A phenylalanine one residue from the end of the chain is the landmark of this site. It belongs to a small protein from Enterobacteriaceae, possibly one domain of a larger one, and several side chains of the starting nanobody gather around its ring.

Target sequence: MHQNSVTLDSAGAITRYFAKANLPTQQETLGEIVTEILKDRRNLSRKSLCAKLLCRLEHATGEEEQKHYNALIGLLFE

Starting nanobody: QVQLVESGGGLVQAGGSLRLSCAASRYTSSFRYMAWFRRAPGKEREFVAAIYLKDDVTYYADSVKGRFTISRDHAKNTVSLQMNSLRPEDTAVYYCAITSDLADLLDGDGDLYWGQGTRVTVSA

Modelled complex:
């Protein structure tokens, strides 16, 4: 576990670049989640979206993927 | 039986700042989020800000984004709300809340535990 301070180096910067480049857009992720909710015949709501995003966040393994899901969760509170 | 105690409310002129604090006691590790809500006279309680207690990820209502900052003191098990650039419409009783499920904060209807509130008055 790294300390709270951000350590920027060449290997770290390159890794973050490729992890970010491989992520879907916010619209693509939301579309996937809406489709999942509708296929499960559940009500589409801020709460059901949040539940799906939290599940994905819990299974996320990389920092950029976690930032992606947290940004989407933040939109539900705006 | 978690207990939440808010402090730091008061009277301030528009454009001013206040810092609210919430101390949690009898806290169990199942609680993952702390949040601030507010209720203005004649209005329903609304979400203000939340913080994830594990890694300090934060969420804000659009109306306070950029003006309010939620933060946590890990050593003292307290959560603070720094309120800057205060406006008369920020006048409300501010409530601290704690929960195990972030989704409960979206409607304020889940397994939330509340403090008694601290009053903030912003004069024109």
């Amino acid at each position: 576990m790294h300390q709270n301070s951000v350590t920027l180096d060449s290997a770290g910067a390159i890794t973050r670049y490729f992890a970010k480049a491989n992520l879907p857009t916010q619209q693509e992720t939301l579309g996937e989640i809406v489709t999942e909710i509708l296929k499960d015949r559940r009500n589409l709501s801020r709460k059901s979206l949040c539940a799906k995003l939290l599940c994905r966040l819990e299974h996320a393994t990389g920092e950029e993927e976690q930032k992606h899901y947290n940004a989407l969760i933040g939109l539900l509170f705006e | 039986q978690v207990q939440l105690v808010e402090s730091g409310g008061g009277l301030v002129q528009a454009g001013g700042s206040l810092r609210l604090s919430c101390a949690a006691s009898r806290y169990t590790s199942s609680f993952r989020y702390m949040a601030w809500f507010r209720r203005a006279p004649g209005k329903e309680r609304e979400f203000v800000a939340a913080i994830y207690l594990k890694d300090d990820v934060t969420y804000y209502a659009d109306s306070v984004k950029g003006r309010f900052t939620i933060s946590r003191d890990h050593a003292k098990n307290t959560v603070s709300l720094q309120m800057n650039s205060l406006r008369p419409e920020d006048t409300a009783v501010y409530y601290c809340a704690i929960t195990s499920d972030l989704a409960d904060l979206l409607d304020g209807d889940g397994d939330l535990y509340w403090g008694q509130g601290t009053r903030v008055t912003v004069s024109a």

Residues are numbered sequentially along each chain, not by an antibody scheme. All the structures here are computational predictions, and each outcome is calculated from the modelled interface rather than measured.

That phenylalanine, target F77, meets binder F47 from the framework, Y59 from CDR2, and L102, L105 and L106 from CDR3. Salt bridges flank this mostly helical patch, joining binder D109 to target K47 and binder K65 to target E78. Each design makes a few swaps in the binder and is compared with the parent, the best design up to that point.

The first design combines Y59F, L105K and L106T. Y59 hydrogen bonds to target N70 and lies against target I73, G74 and F77. L105 touches target F77, and L106 sits among target R46, K47, C50, L76 and F77. The design ranks far lower, and no reliable pose emerges. Losing a hydrogen-bonding hydroxyl while making two nonpolar contacts charged or polar is a plausible cause, though the cost cannot be divided among the swaps.

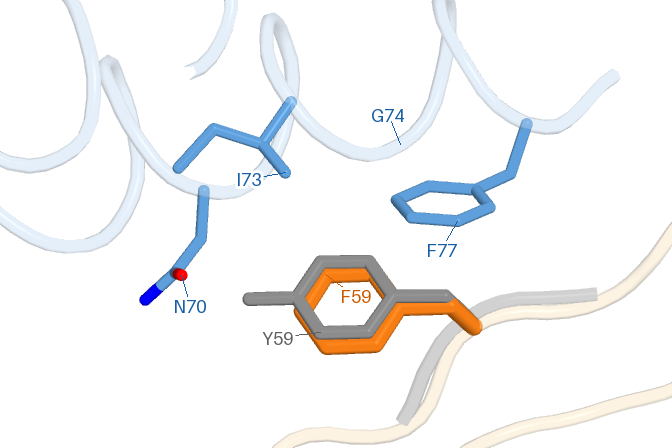
Y59F overlaid on the parent's pose, with the old side chain gray, the new one orange, and target N70, I73, G74 and F77 blue. Dashes in these pictures mark polar contacts in a single prediction; only those that persist from model to model count as bonds in the text.

Next come V57Y, L102W and A103V. V57 rests against target N70, L102 against target L54 and F77, and A103 against target C50. Together the swaps are predicted to diminish binding. The new contacts are uncertain, but all three side chains grow, so at least one may exceed the space available.

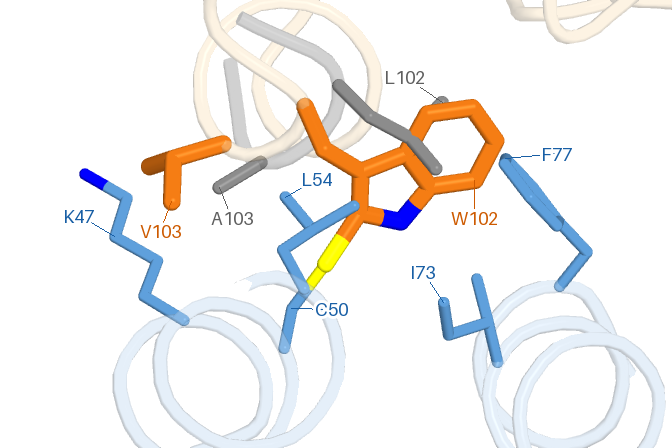
L102W and A103V beside target K47, C50, L54, I73 and F77.

The third design pairs D101N with G108P in CDR3. D101 only grazes target L54, and G108 has no consistent contact. This design ranks higher and becomes the parent. N101 still just brushes target L54, and P108 gains no partner, so their contacts do not explain the improvement. Proline may restrict the loop to a useful shape, or removing a charge near a leucine may help.

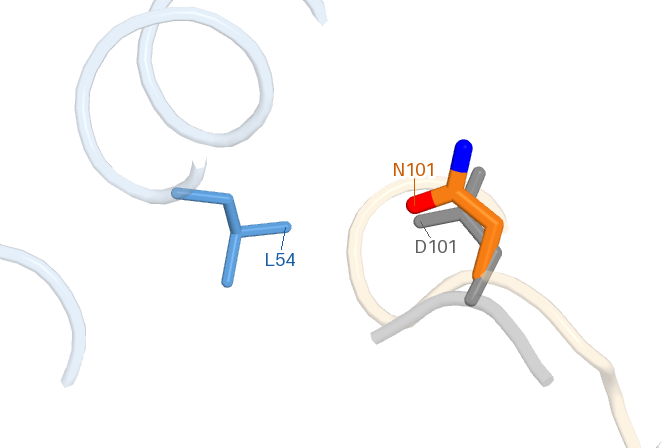
D101N next to target L54.

A103S and L106W follow. In this parent, A103 touches target C50 and A51, while L106 touches target R46, C50, L76 and F77. Predicted binding diminishes sharply, and the swaps are dropped. Both new residues keep those neighbors and also reach target K47, but the parent's salt bridge from binder D104 to that lysine disappears. The bulky indole or the added hydroxyl may disturb the loop's fit; touching more residues need not mean fitting better.

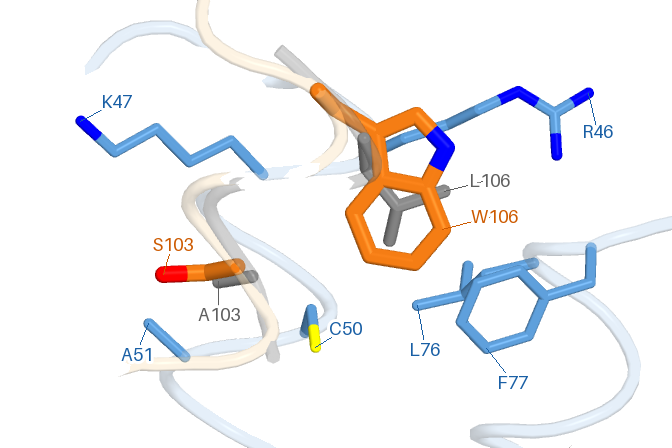
L106W and A103S among target R46, K47, C50, A51, L76 and F77.

The fifth design makes two conservative swaps, R32K in CDR1 and L112V in CDR3, where neither old residue steadily touches the target. It ranks above the parent, and both swaps are carried forward. K32 and V112 make no lasting contact either, so any benefit is presumably indirect.

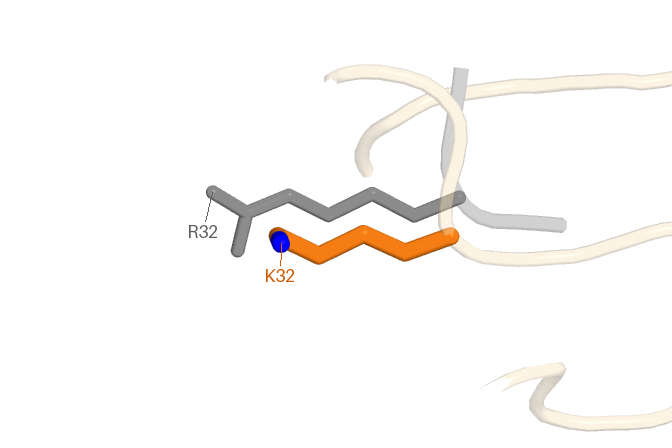
R32K, with no target residue near enough to draw.

Y59E and L106T return to the center of the site, replacing the tyrosine bonded to target N70 and the leucine lodged among target R46, K47, C50, L76 and F77. The result ranks far below the parent, with no dependable placement of the binder. Glutamate puts a charge where a ring covered nonpolar surface, and threonine is shorter and more polar than leucine. Either could spoil the packing.

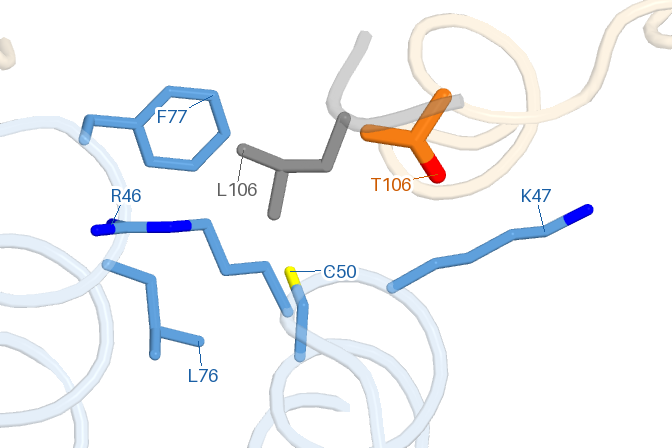
L106T superimposed on the parent's pose, near target R46, K47, C50, L76 and F77.

Another design joins Y59Q to L102N. Both old residues touch target F77, with Y59 also bonded to target N70 and L102 reaching target C50 and L54. The pair is predicted to diminish binding greatly, and the complex cannot be modelled with confidence. Amides can form hydrogen bonds, but they are probably poor substitutes for the hydrocarbon surface around the target's phenylalanine.

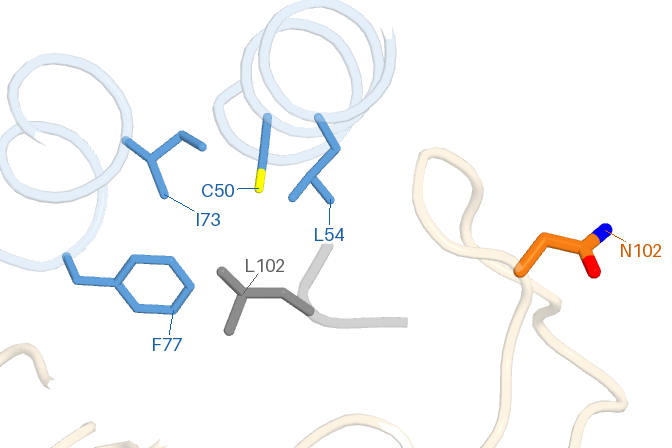
L102N overlaid on the parent's pose, with target C50, L54, I73 and F77.

The eighth design carries Y59V and D107Q. Y59 spans the target helix from N70 to F77, and D107 forms a salt bridge with target K47. This one also ranks much lower, and its pose is unresolved. Valine is nonpolar but lacks tyrosine's reach and hydroxyl, while neutral glutamine cannot form a salt bridge, so two separate anchors may be weakened at once.

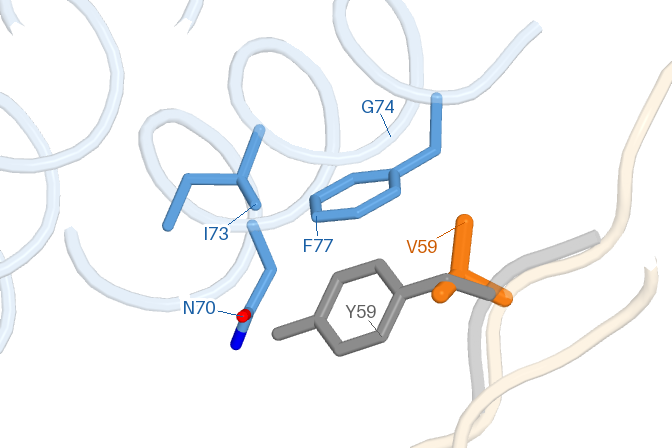
Y59V placed on the parent's pose, beside target N70, I73, G74 and F77.

F31L in CDR1 and T58A in CDR2 alter residues with no regular partner on the target. The ranking is essentially unchanged, and the parent stays. Neither smaller side chain picks up a contact. Binder position 58 adjoins Y59, but neighbors along a strand usually point opposite ways, which may explain its tolerance.

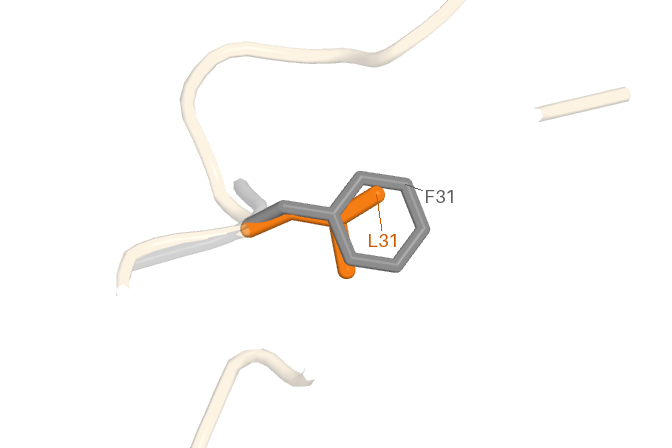
F31L, with no target residue within drawing range.

The tenth design introduces D56G and P108L, again at positions without a stable target contact. It ranks about level with the parent and is not kept. The new residues remain uninvolved, although binder L102 loses target C50 and binder A103 loses target A51. Since the proline can go at little apparent cost, loop stiffening looks a less certain explanation for the third design's gain.

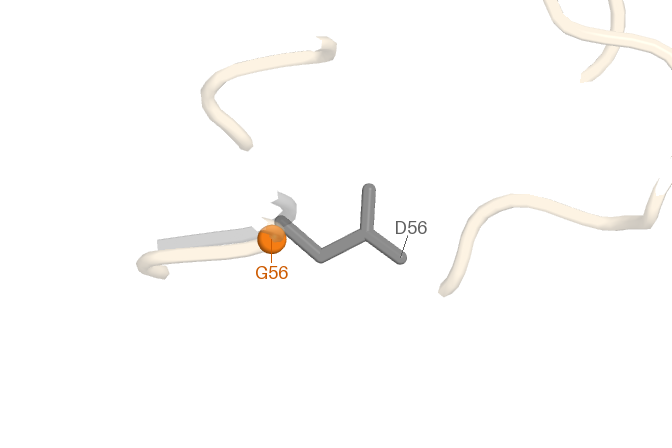
D56G, with no target residue close enough to show.

A103T is then combined with L106W. A103 lies against target C50 and A51, and L106 occupies its niche between target R46, K47, C50, L76 and F77. The ranking falls steeply, and the model offers no trustworthy pose. As in the fourth design, both positions gain bulk next to target C50, making crowding a reasonable guess.

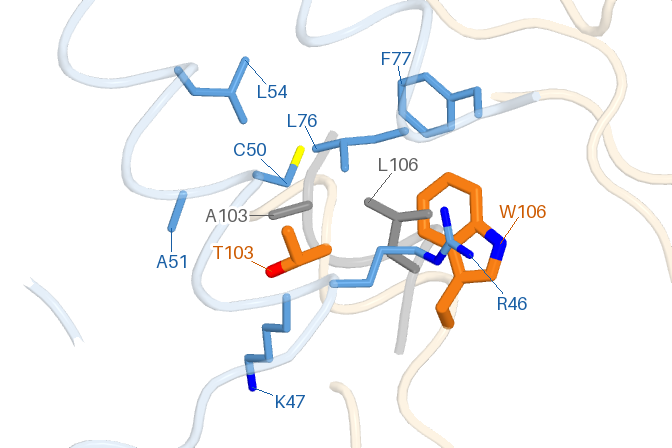
L106W and A103T with target R46, K47, C50, A51, L54, L76 and F77.

The twelfth design uses Y59R and L105F, changing two residues that touch target F77, the tyrosine also contacting target N70, I73 and G74. Binding is predicted to diminish severely. F105 stays on target F77. R59 hydrogen bonds to target N70, including its backbone, and touches target I73, but gives up target G74 and F77. The salt bridge from binder K65 to target E78 is lost, as are the contacts of L102 with target C50 and A103 with target A51. Hydrogen bonding to the asparagine apparently cannot make up for this wider loosening.

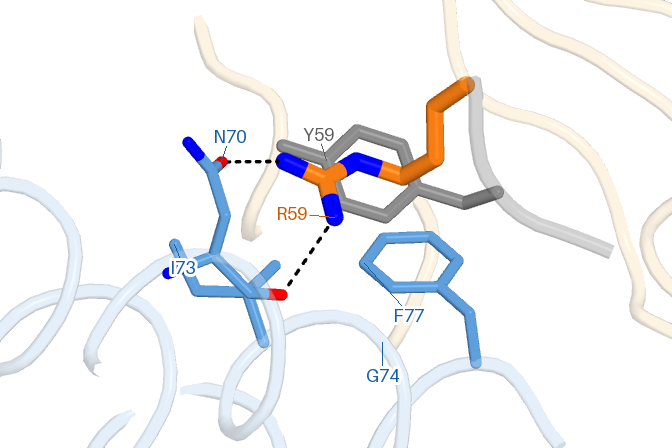
Y59R alongside target N70, I73, G74 and F77.

Next, D56G, V57Y and L106F are made together. D56 has no steady contact, V57 now only skims target N70, and L106 touches target R46, K47, C50, L76 and F77. The combination is predicted to boost binding and becomes the new parent. Y57 settles against target N70, F106 keeps all the leucine's neighbors, and G56 stays out of contact. A phenyl ring may fill the niche more fully, and tyrosine may usefully extend the interface. D56G appeared earlier in a neutral design, which points toward the aromatics, but neither is tested alone. V57Y also appeared in the second design, suggesting that L102W or A103V caused the trouble there.

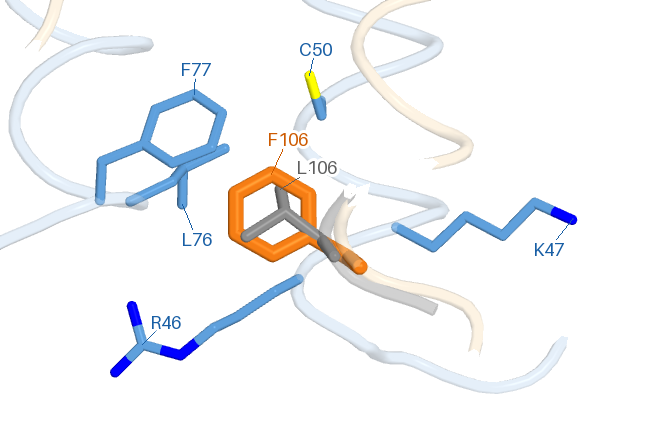
L106F among target R46, K47, C50, L76 and F77.

From this parent, Y57S and F106W replace the ring against target N70 and the ring between target R46, K47, C50, L76 and F77. The design ranks far lower and yields no convincing pose. Serine probably forfeits the tyrosine's packing. Tryptophan at 106 has now accompanied a large drop with three different partners, which suggests it is too big for the niche.

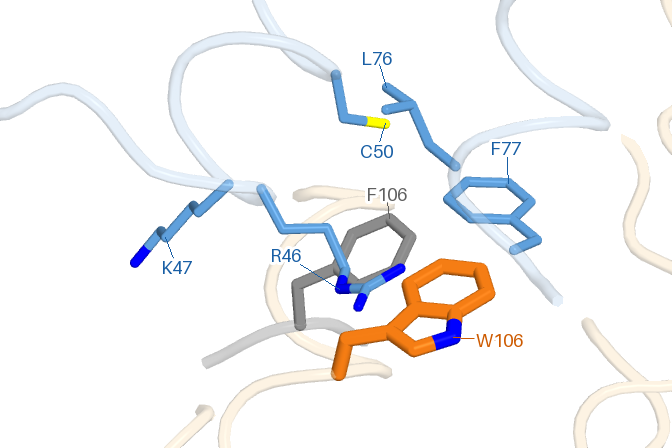
F106W with target R46, K47, C50, L76 and F77.

The fifteenth design brings Y59M, L102F and D107E. Y59 bonds to target N70 and touches target I73 and F77, L102 touches target C50, L54 and F77, and D107 pairs with target K47. Predicted binding is greatly diminished. The binder shifts: M59 touches only target N70, F102 lies on target I73 and F77, and E107 has no stable partner. Binder K32 gains a salt bridge to target E58, and binder Y33 reaches target L54 and N70. Meanwhile binder F47, D62 and A103 lose target F77, E78 and A51, respectively. Even chemically similar swaps can evidently upset the geometry, and the new contacts do not seem to compensate.

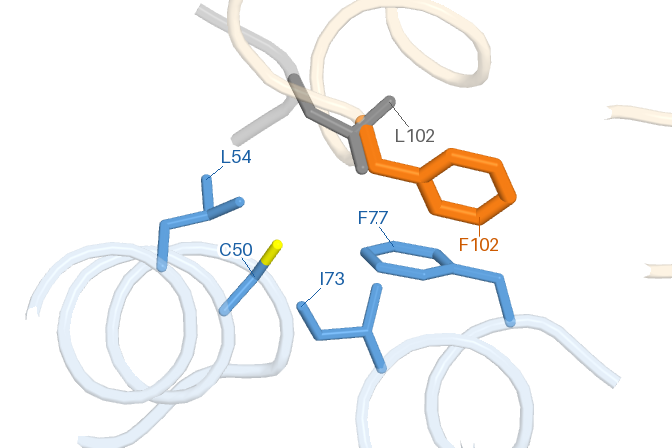
L102F near target C50, L54, I73 and F77.

Y57S is also paired with A103M, replacing the tyrosine on target N70 and the alanine on target C50 and A51. This design ranks much lower than the parent, and its binding mode is unclear. Methionine may not fit where a methyl group meets the helix, although the loss of the tyrosine ring could matter as well.

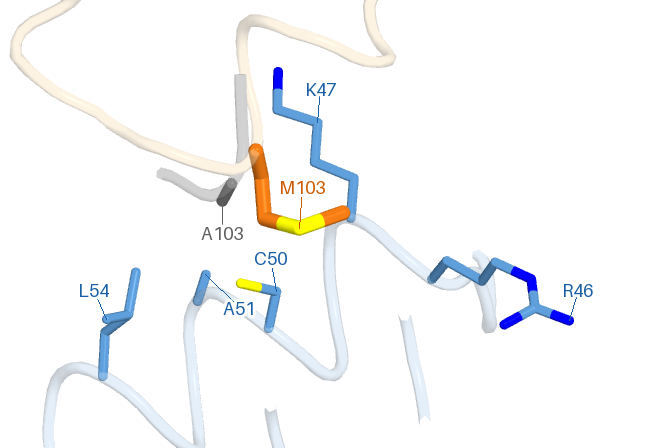
A103M overlaid on the parent's pose, with target R46, K47, C50, A51 and L54.

The best design overall is therefore the thirteenth, which carries R32K, D56G, V57Y, D101N, L106F, G108P and L112V. It ranks far higher than the starting nanobody, and its interface is predicted with confidence.

Final sequence: QVQLVESGGGLVQAGGSLRLSCAASRYTSSFKYMAWFRRAPGKEREFVAAIYLKDGYTYYADSVKGRFTISRDHAKNTVSLQMNSLRPEDTAVYYCAITSNLADLFDPDGDVYWGQGTRVTVSA

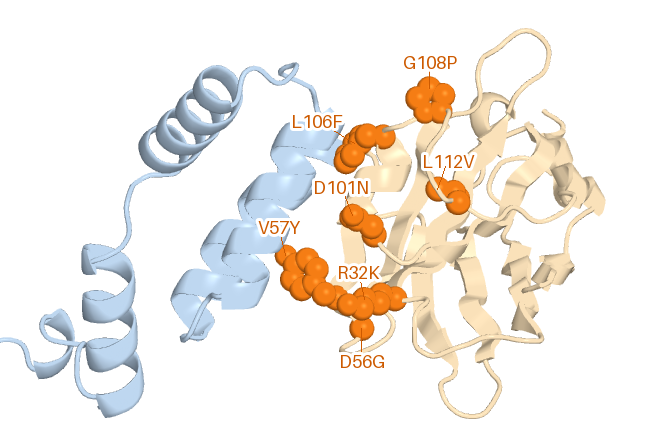
The whole final complex, with the target pale blue, the binder pale orange, and side chains that differ from the start as orange spheres.

The predictions favor a binder that surrounds target F77 with nonpolar side chains, here F47, Y59, L102, L105 and F106. Binder position 59 appears to want tyrosine, which supplies both a ring for packing and a hydrogen bond to target N70. Every design replacing it ranks far lower, though always with other swaps present. Position 106 suits phenylalanine or leucine, positions 102 and 105 suit leucine, and position 103 suits a small alanine against target C50 and A51. Tyrosine at 57 adds packing on target N70. At the rim, the favored design matches charges, with binder D104 and D107 on target K47 and binder K65 on target E78.

The same predictions argue against polar or charged replacements in the nonpolar center, tryptophan at 106, extra bulk at 102 or 103, and changes that break the flanking salt bridges.